# Design review of a minibinder against a GreA/GreB domain protein

The target was the transcription elongation factor GreA/GreB C-terminal domain-containing protein from Alphaproteobacteria.

Target sequence: MTHIHPDLLEDAQQRFGELHNVREVMTKRESGAISLGRLYAYVQGAQDDAVQDILGRDLKVRRVYRSLLQKSALVHMPQALAASTQDYPERHADGCHIRLQASRAQSDQLYLIVEMSDQRRDMPQSLHLFGPDETMVRVALPAARNGVIQTIIERNSDAARLLGEPKTEIFLR

Starting binder sequence: SEEEVKELIRAMIKELNKFIELIKKFNSEELVDFLFSFTKVVDKLKELLEDSELLEKALREFLKMYKKMMKLKKFIKKEEQ

In silico complex, binder last:
């Protein structure tokens, strides 16, 4: 039989009441701006043209978005390891490898390849790129096959440019 | 009584979930940490509630999270000005 110290229970009851009061005060102050919930749904893959538009032009909203990714991403790669003379640096962190490979069939296309070393863990559904110029891009990822995600991106896209930039920060969600 | 403690923890879970949904209506970088911290505490409380021998631990987890509430109170006061 568990024994609960009376002082602990009394303290918990008091703090619960205070938490409720704080929530009531906050309810009166709801913001009309694009909300954390709407940004978080976008992080999770939701289609939202308003979010996509404001992320392209509002630094404060981009910082909130980045904070959500920092708390929720499956993989975070702050920069490419070791500078490379290759056009597209290979990246690895936390059991994940990201690389680009030229398409032999179509010169305007690249294969984006994401490999996860542990095929049993959750596979990412999106790639989020934050460039040093504060450009951000979200790339939808198809289902993995044998721990490997492969998709096509345009060579002249912002995604390809950011993936080629060693200072680009990458989140997989 | 043990059942009264369980009911308090269930009420805490309900209140924290309401808080999480409220936080989602704001747009503030400062609230991002609270969103995830509250979510983790809810998950922990649900886990601990399943075992009567862990109820004291559940109350202590709630109180640990409450210490972080001081930053939220400051956020509210800042918005009043």
């Amino acid at each position: 039989m568990t024994h609960i110290h009376p002082d602990l229970l009394e303290d918990a009851q008091q703090r619960f009441g205070e938490l409720h009061n704080v929530r009531e005060v906050m309810t009166k102050r709801e913001s009309g701006a694009i909300s954390l919930g709407r940004l978080y749904a976008y992080v999770q893959g939701a289609q939202d043209d308003a979010v996509q538009d404001i992320l392209g032009r509002d630094l404060k909203v981009r910082r909130v978005y980045r904070s959500l990714l920092q708390k929720s991403a499956l993989v975070h790669m702050p920069q490419a390891l070791a500078a490379s003379t290759q056009d597209y640096p290979e990246r690895h962190a936390d059991g994940c490898h990201i690389r680009l490979q030229a398409s032999r069939a179509q010169s305007d296309q690249l294969y984006l390849i994401v490999e996860m070393s542990d095929q049993r863990r959750d596979m990412p559904q999106s790639l989020h790129l934050f460039g040093p110029d504060e450009t951000m891009v979200r790339v939808a990822l198809p289902a993995a096959r044998n721990g490997v995600i492969q998709t096509i991106i345009e060579r002249n896209s912002d995604a390809a440019r950011l993936l080629g930039e060693p200072k680009t920060e990458i989140f997989l969600r | 009584s043990e059942e009264e403690v369980k009911e308090l923890i269930r009420a805490m879970i309900k209140e924290l979930n309401k808080f999480i949904e409220l936080i989602k209506k704001f747009n503030s970088e400062e609230l991002v940490d609270f969103l995830f911290s509250f979510t983790k505490v809810v998950d922990k409380l649900k886990e601990l509630l399943e075992d009567s021998e862990l109820l004291e631990k559940a109350l202590r987890e709630f109180l640990k999270m409450y210490k972080k509430m001081m930053k939220l109170k400051k956020f509210i006061k800042k918005e009043e000005q």

All structures and binding effects described here were predicted by computation, not measured in a laboratory.

## 1. F19W and E80M

The F19W/E80M mutant was predicted to grip the target about as tightly as the starting design, which remained the reference. In binder helix 1, Trp19 kept the phenylalanine's contacts with target Leu19, Val22, Arg23 and Met26 and added a hydrogen bond to that leucine's backbone. In helix 3, Met80 traded the glutamate's salt bridge to target Arg29 for packing against Val25. Gains and losses may have cancelled.

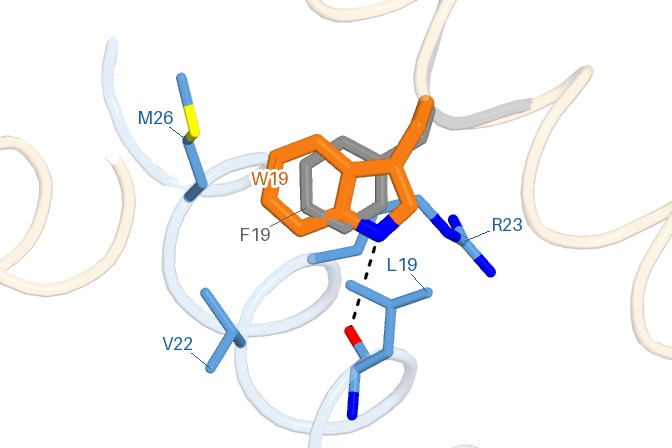
F19W is shown with the old side chain gray, the new one orange, and target Leu19, Val22, Arg23 and Met26 blue. The close-ups each come from a single predicted structure, whose polar contacts are dashed; the discussion ignores those that don't recur across predictions.

## 2. F36I

F36I seemed to hurt predicted binding severely and was dropped. Phe36, in binder helix 2, had rested against target Tyr40, Leu68, Lys71 and Ser72. With isoleucine there, the binder could not be placed reliably, so its new contacts were unknown. A smaller, branched side chain probably could not cover the surface that the ring had spanned.

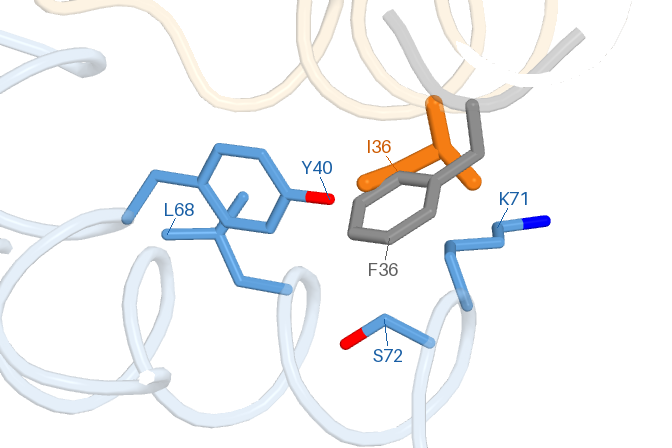
F36I is shown with target Tyr40, Leu68, Lys71 and Ser72.

## 3. L8H

L8H lowered the computed affinity and was not kept. In binder helix 1, Leu8 had touched both Gln13 and Phe16 of the target. Histidine hydrogen-bonded to Gln13 but lost Phe16, and binder Phe62 also parted from target Leu19. The new polar bond was apparently a poor exchange for hydrophobic packing.

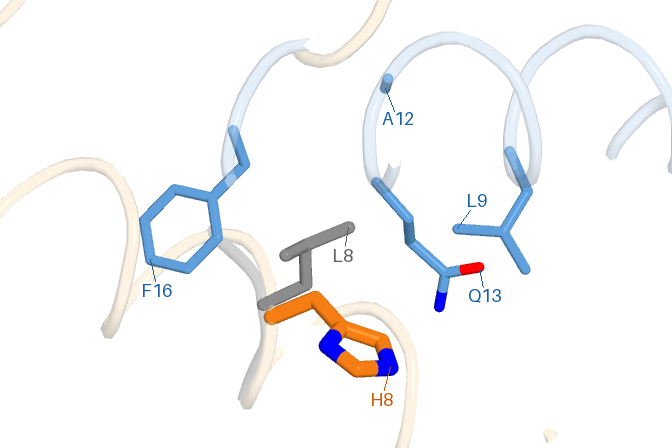
L8H appears beside target Leu9, Ala12, Gln13 and Phe16.

## 4. K25S

Predicted binding strength for K25S was higher than for the starting design, and this mutant became the reference. Lys25, at the end of binder helix 1, had lain against target Glu30, whereas serine only grazed target Ser31 and Ser35. The contacts did not explain the gain, though a small side chain may have fitted more easily beside this target loop.

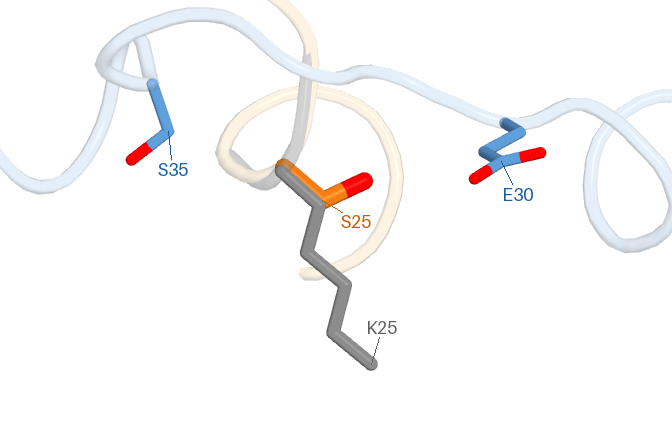
K25S is shown with target Glu30 and Ser35.

## 5. F36Y and L63E

The outcome of F36Y with L63E was a large loss of predicted binding, so both were discarded. Binder Tyr36 touched the same target residues as the phenylalanine had. In helix 3, Glu63 formed a salt bridge with target Arg15 but gave up the leucine's packing on Asp11, Ala12 and Arg15. Burying a hydroxyl or a charge can be costly, and either swap could have been responsible.

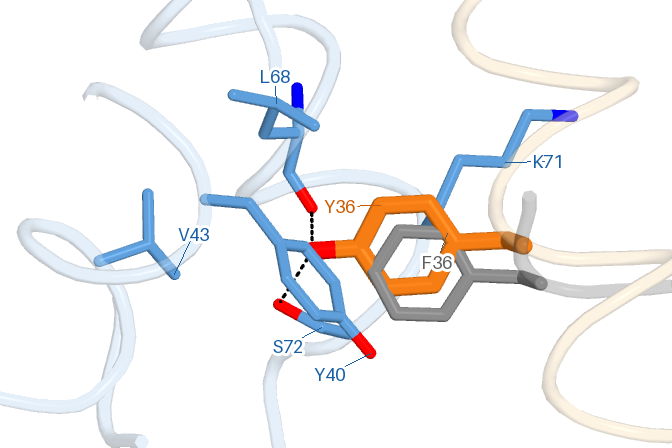
F36Y appears among target Tyr40, Val43, Leu68, Lys71 and Ser72.

## 6. F62D

The F62D form was predicted to grip the target far less tightly, and the reference stood. Phe62, in binder helix 3, had nestled against target Arg15, Phe16 and Leu19. Aspartate found no lasting partner, the binder shifted, and binder Leu8 lost target Gln13 and Phe16. The ring probably anchored the binder on a largely hydrophobic patch ill suited to a short, charged group.

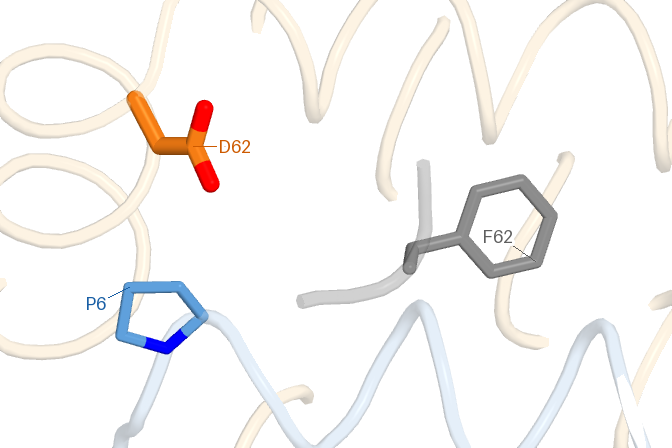
F62D is shown with target Pro6, the old binder overlaid on the new pose.

## 7. F26Q

F26Q seemed to help binding in the predictions and joined K25S in the reference. In the loop after binder helix 1, Phe26 had leaned on target Met26 and Arg29. Glutamine let go of Met26 but stayed against Arg29 and hydrogen-bonded to it, while the backbone bond to target Leu36 survived. A polar amide plausibly suited the arginine better than the ring did.

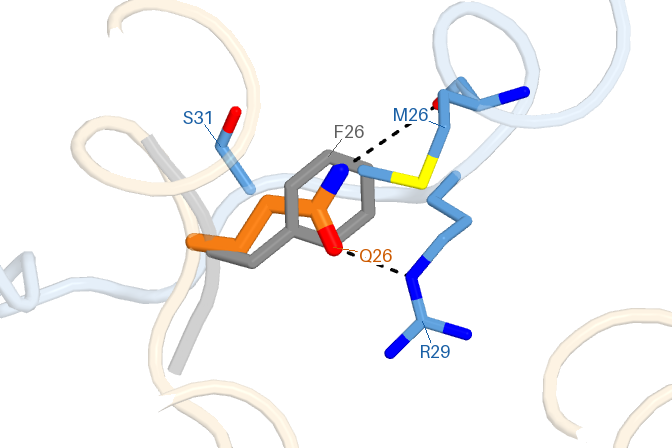
F26Q appears beside target Met26, Arg29 and Ser31.

## 8. M69Y

M69Y reduced the modelled affinity and was set aside. Met69, in binder helix 3, had touched target Leu19. Tyrosine kept that contact, reached target Val22 and hydrogen-bonded to the backbone of Glu18 and Leu19, but binder Tyr66 lost its own contact with that leucine. Despite the added bonds, the rigid ring may have crowded a space better filled by flexible methionine.

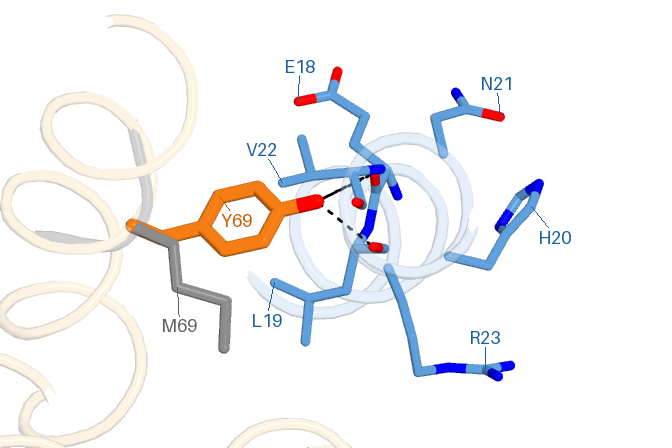
M69Y is shown with the target stretch from Glu18 to Arg23.

## 9. N27L and E80Q

Computed binding strength for N27L with E80Q was higher than for the reference, and both swaps were carried forward. In the binder loop, Asn27 had touched target Ile34 and hydrogen-bonded to its backbone; leucine instead settled against target Ser35 and Val64. Binder position 80, in helix 3, only brushed target Val25 before and after. The new hydrophobic contact looked the likelier cause, but neither swap was tested alone.

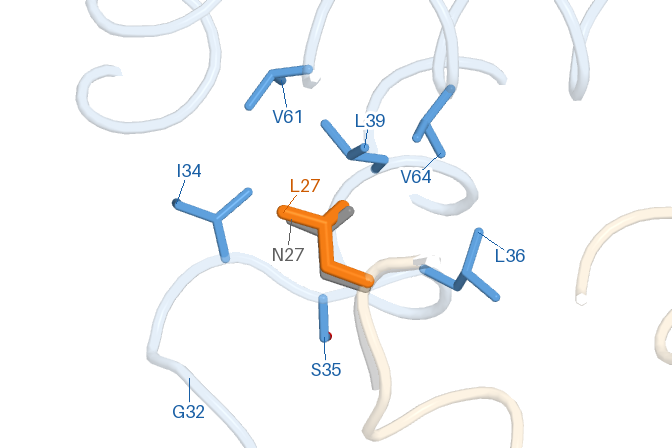
N27L appears with nearby target residues, including Ile34, Ser35 and Val64.

## 10. F19W

The outcome of F19W alone was a predicted loss of binding, so the binder kept Phe19. Tryptophan again preserved the ring's contacts and bonded to the backbone of target Leu19. However, binder Glu15 lost target Leu19, binder Leu22 lost target Arg23, and binder Gln26 lost its hydrogen bond to target Arg29. The larger ring may have disturbed its neighbours. The neutral result of mutant 1 had come alongside E80M, and before the Gln26 bond existed.

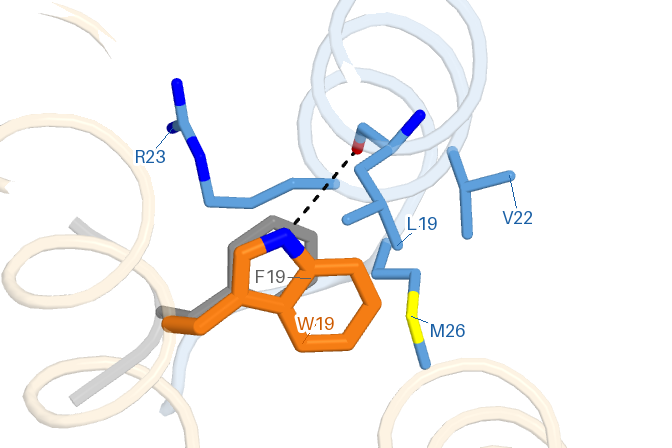
F19W is shown with target Leu19, Val22, Arg23 and Met26.

## 11. V5A

The V5A form was predicted to hold the target about as tightly as the reference and was not adopted. Early in binder helix 1, Val5 had touched target Ile4 and Leu9, while alanine reached only Ile4. Binder Leu8 picked up target Ala12 as binder Leu63 lost it. This end of the interface appeared to tolerate a smaller side chain.

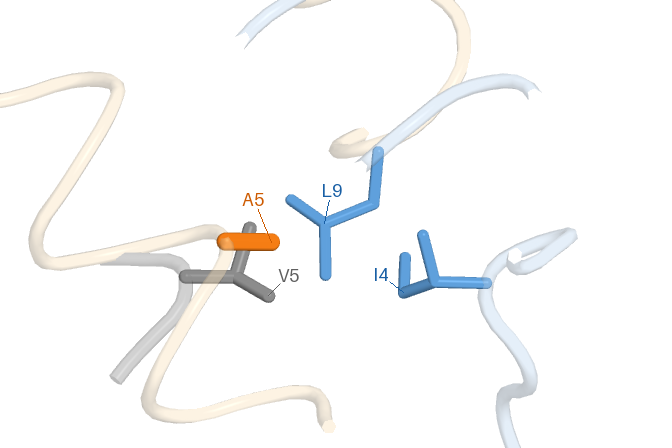
V5A appears beside target Ile4 and Leu9.

## 12. L55A and E56F

Together, L55A and E56F seemed to hurt modelled binding, and neither was retained. In binder helix 3, Ala55 lost the leucine's faint contact with target Ile4, while Phe56 lay against target Leu8 just as glutamate had. Binder Tyr66 also stopped packing against target Glu18. The ring found no new partner, and the lost leucine may have supported the binder's fold, but the two effects could not be separated.

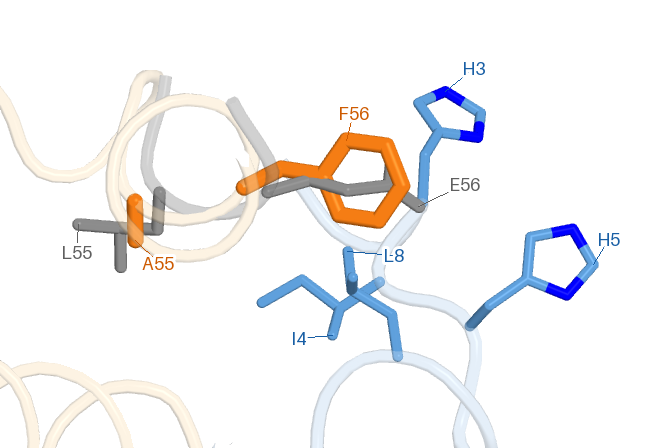
E56F and L55A are shown with target His3, Ile4, His5 and Leu8.

## 13. K24D and F62L

K24D with F62L sharply lowered the expected affinity, leaving the reference unchanged. Near the end of binder helix 1, Asp24 kept the backbone hydrogen bonds to target Leu36 and Gly37 but lost the bond to Ser35 and the packing on Gly37. Binder Leu62 made no stable contact where the phenylalanine had met target Arg15, Phe16 and Leu19. As with F62D, losing the ring probably mattered, although K24D may have contributed.

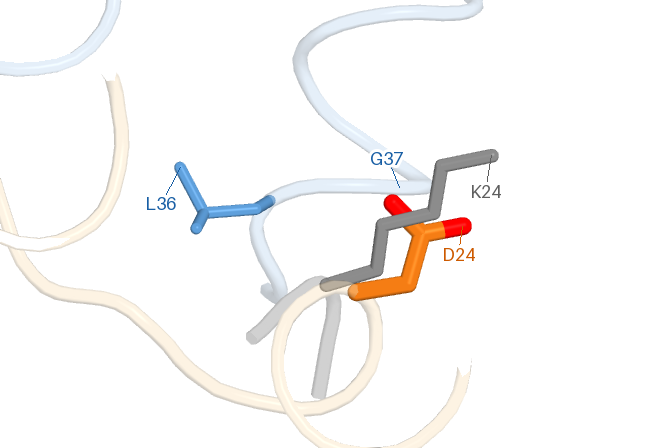
K24D appears beside target Leu36 and Gly37.

## 14. Y66R and K73A

Predicted binding strength for Y66R with K73A was lower than for the reference, and the pair was dropped. In binder helix 3, Tyr66 had covered target Arg15, Glu18 and Leu19 and hydrogen-bonded to Glu18. Arginine kept only Arg15, bringing two positive charges together. Binder Ala73 still touched target Val22, as lysine had. Repulsion and lost packing at position 66 offered a plausible explanation, though that swap was not isolated.

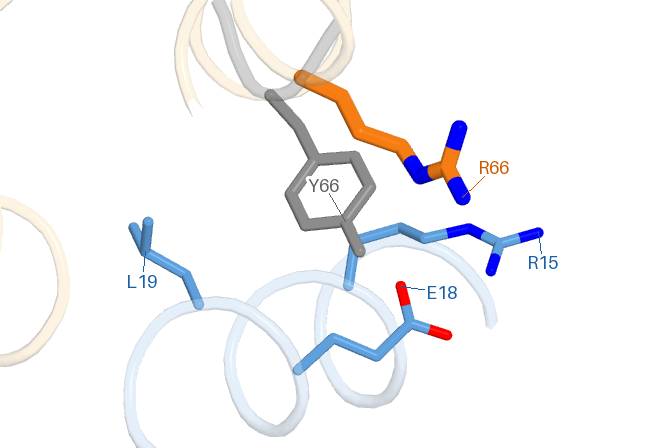
Y66R is shown with target Arg15, Glu18 and Leu19.

## 15. E29V and L59Y

The outcome of E29V with L59Y was a large computed loss of binding, and neither swap was kept. In binder helix 2, Val29 packed against target Arg63 and Val64, which glutamate had only skimmed. In helix 3, Tyr59 retained target Leu8 and Ala12 but exchanged Leu9 for a hydrogen-bonded contact with Asp11. Binder Val5, Leu8 and Met12 lost target Leu9, Phe16 and Ala12, respectively. The bulkier tyrosine may have disrupted this hydrophobic cluster, though a cost from Val29 could not be excluded.

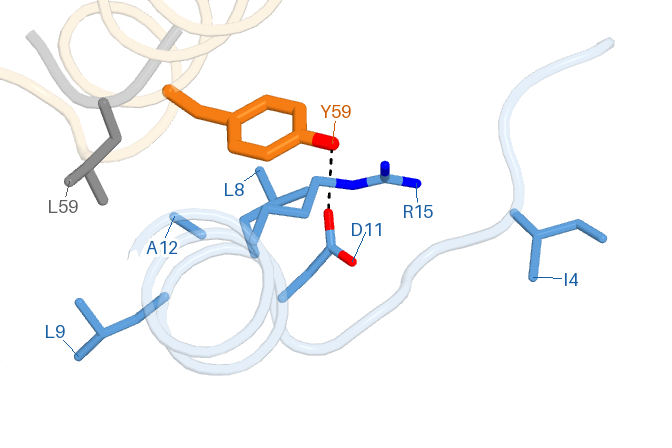
L59Y appears with nearby target residues, including Leu8, Leu9, Asp11 and Ala12.

## The final design

The best design was mutant 9, which carried K25S, F26Q, N27L and E80Q and was predicted to bind far better than the start, with a confidently modelled interface.

Final binder sequence: SEEEVKELIRAMIKELNKFIELIKSQLSEELVDFLFSFTKVVDKLKELLEDSELLEKALREFLKMYKKMMKLKKFIKKEQQ

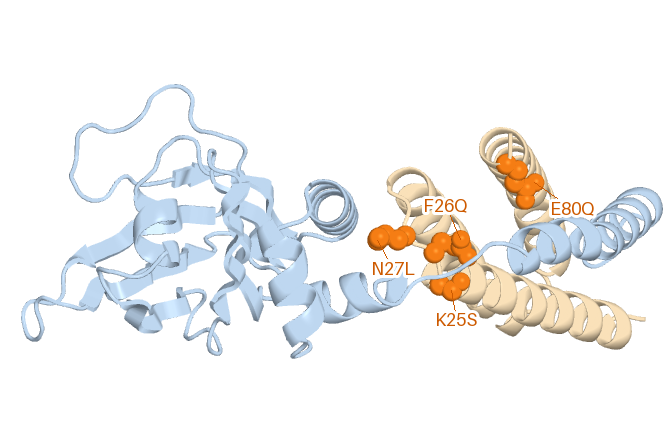
The whole final complex is shown with the target pale blue, the binder pale orange and the side chains changed from the start as orange spheres.

## What the target wanted from a binder

The predictions favored hydrophobic packing along the target helix from Leu8 to Met26. On the binder, this meant leucines at 8 and 59, phenylalanines at 19 and 62, flexible methionine at 69, and tyrosine at 66 bonding to target Glu18. Binder Phe36 covered a second patch around target Tyr40 and Leu68. Single swaps made the strongest case for the rings at 36 and 62, whereas the evidence for Leu59, Leu63 and Tyr66 came from paired swaps.

Every predicted gain involved binder positions 25 to 27. The favored combination was a small residue at 25, a hydrogen-bond partner for target Arg29 at 26 and, less certainly, a hydrophobic side chain at 27 facing target Val64. The backbone bonds to target Leu36 and Gly37 remained in place.

The predictions argued against removing either anchoring ring, placing polar or charged groups against target Phe16, enlarging the snug side chains at binder 19 and 69, and probably setting a positive charge beside target Arg15. An added hydrogen bond often failed to help when nearby packing was lost.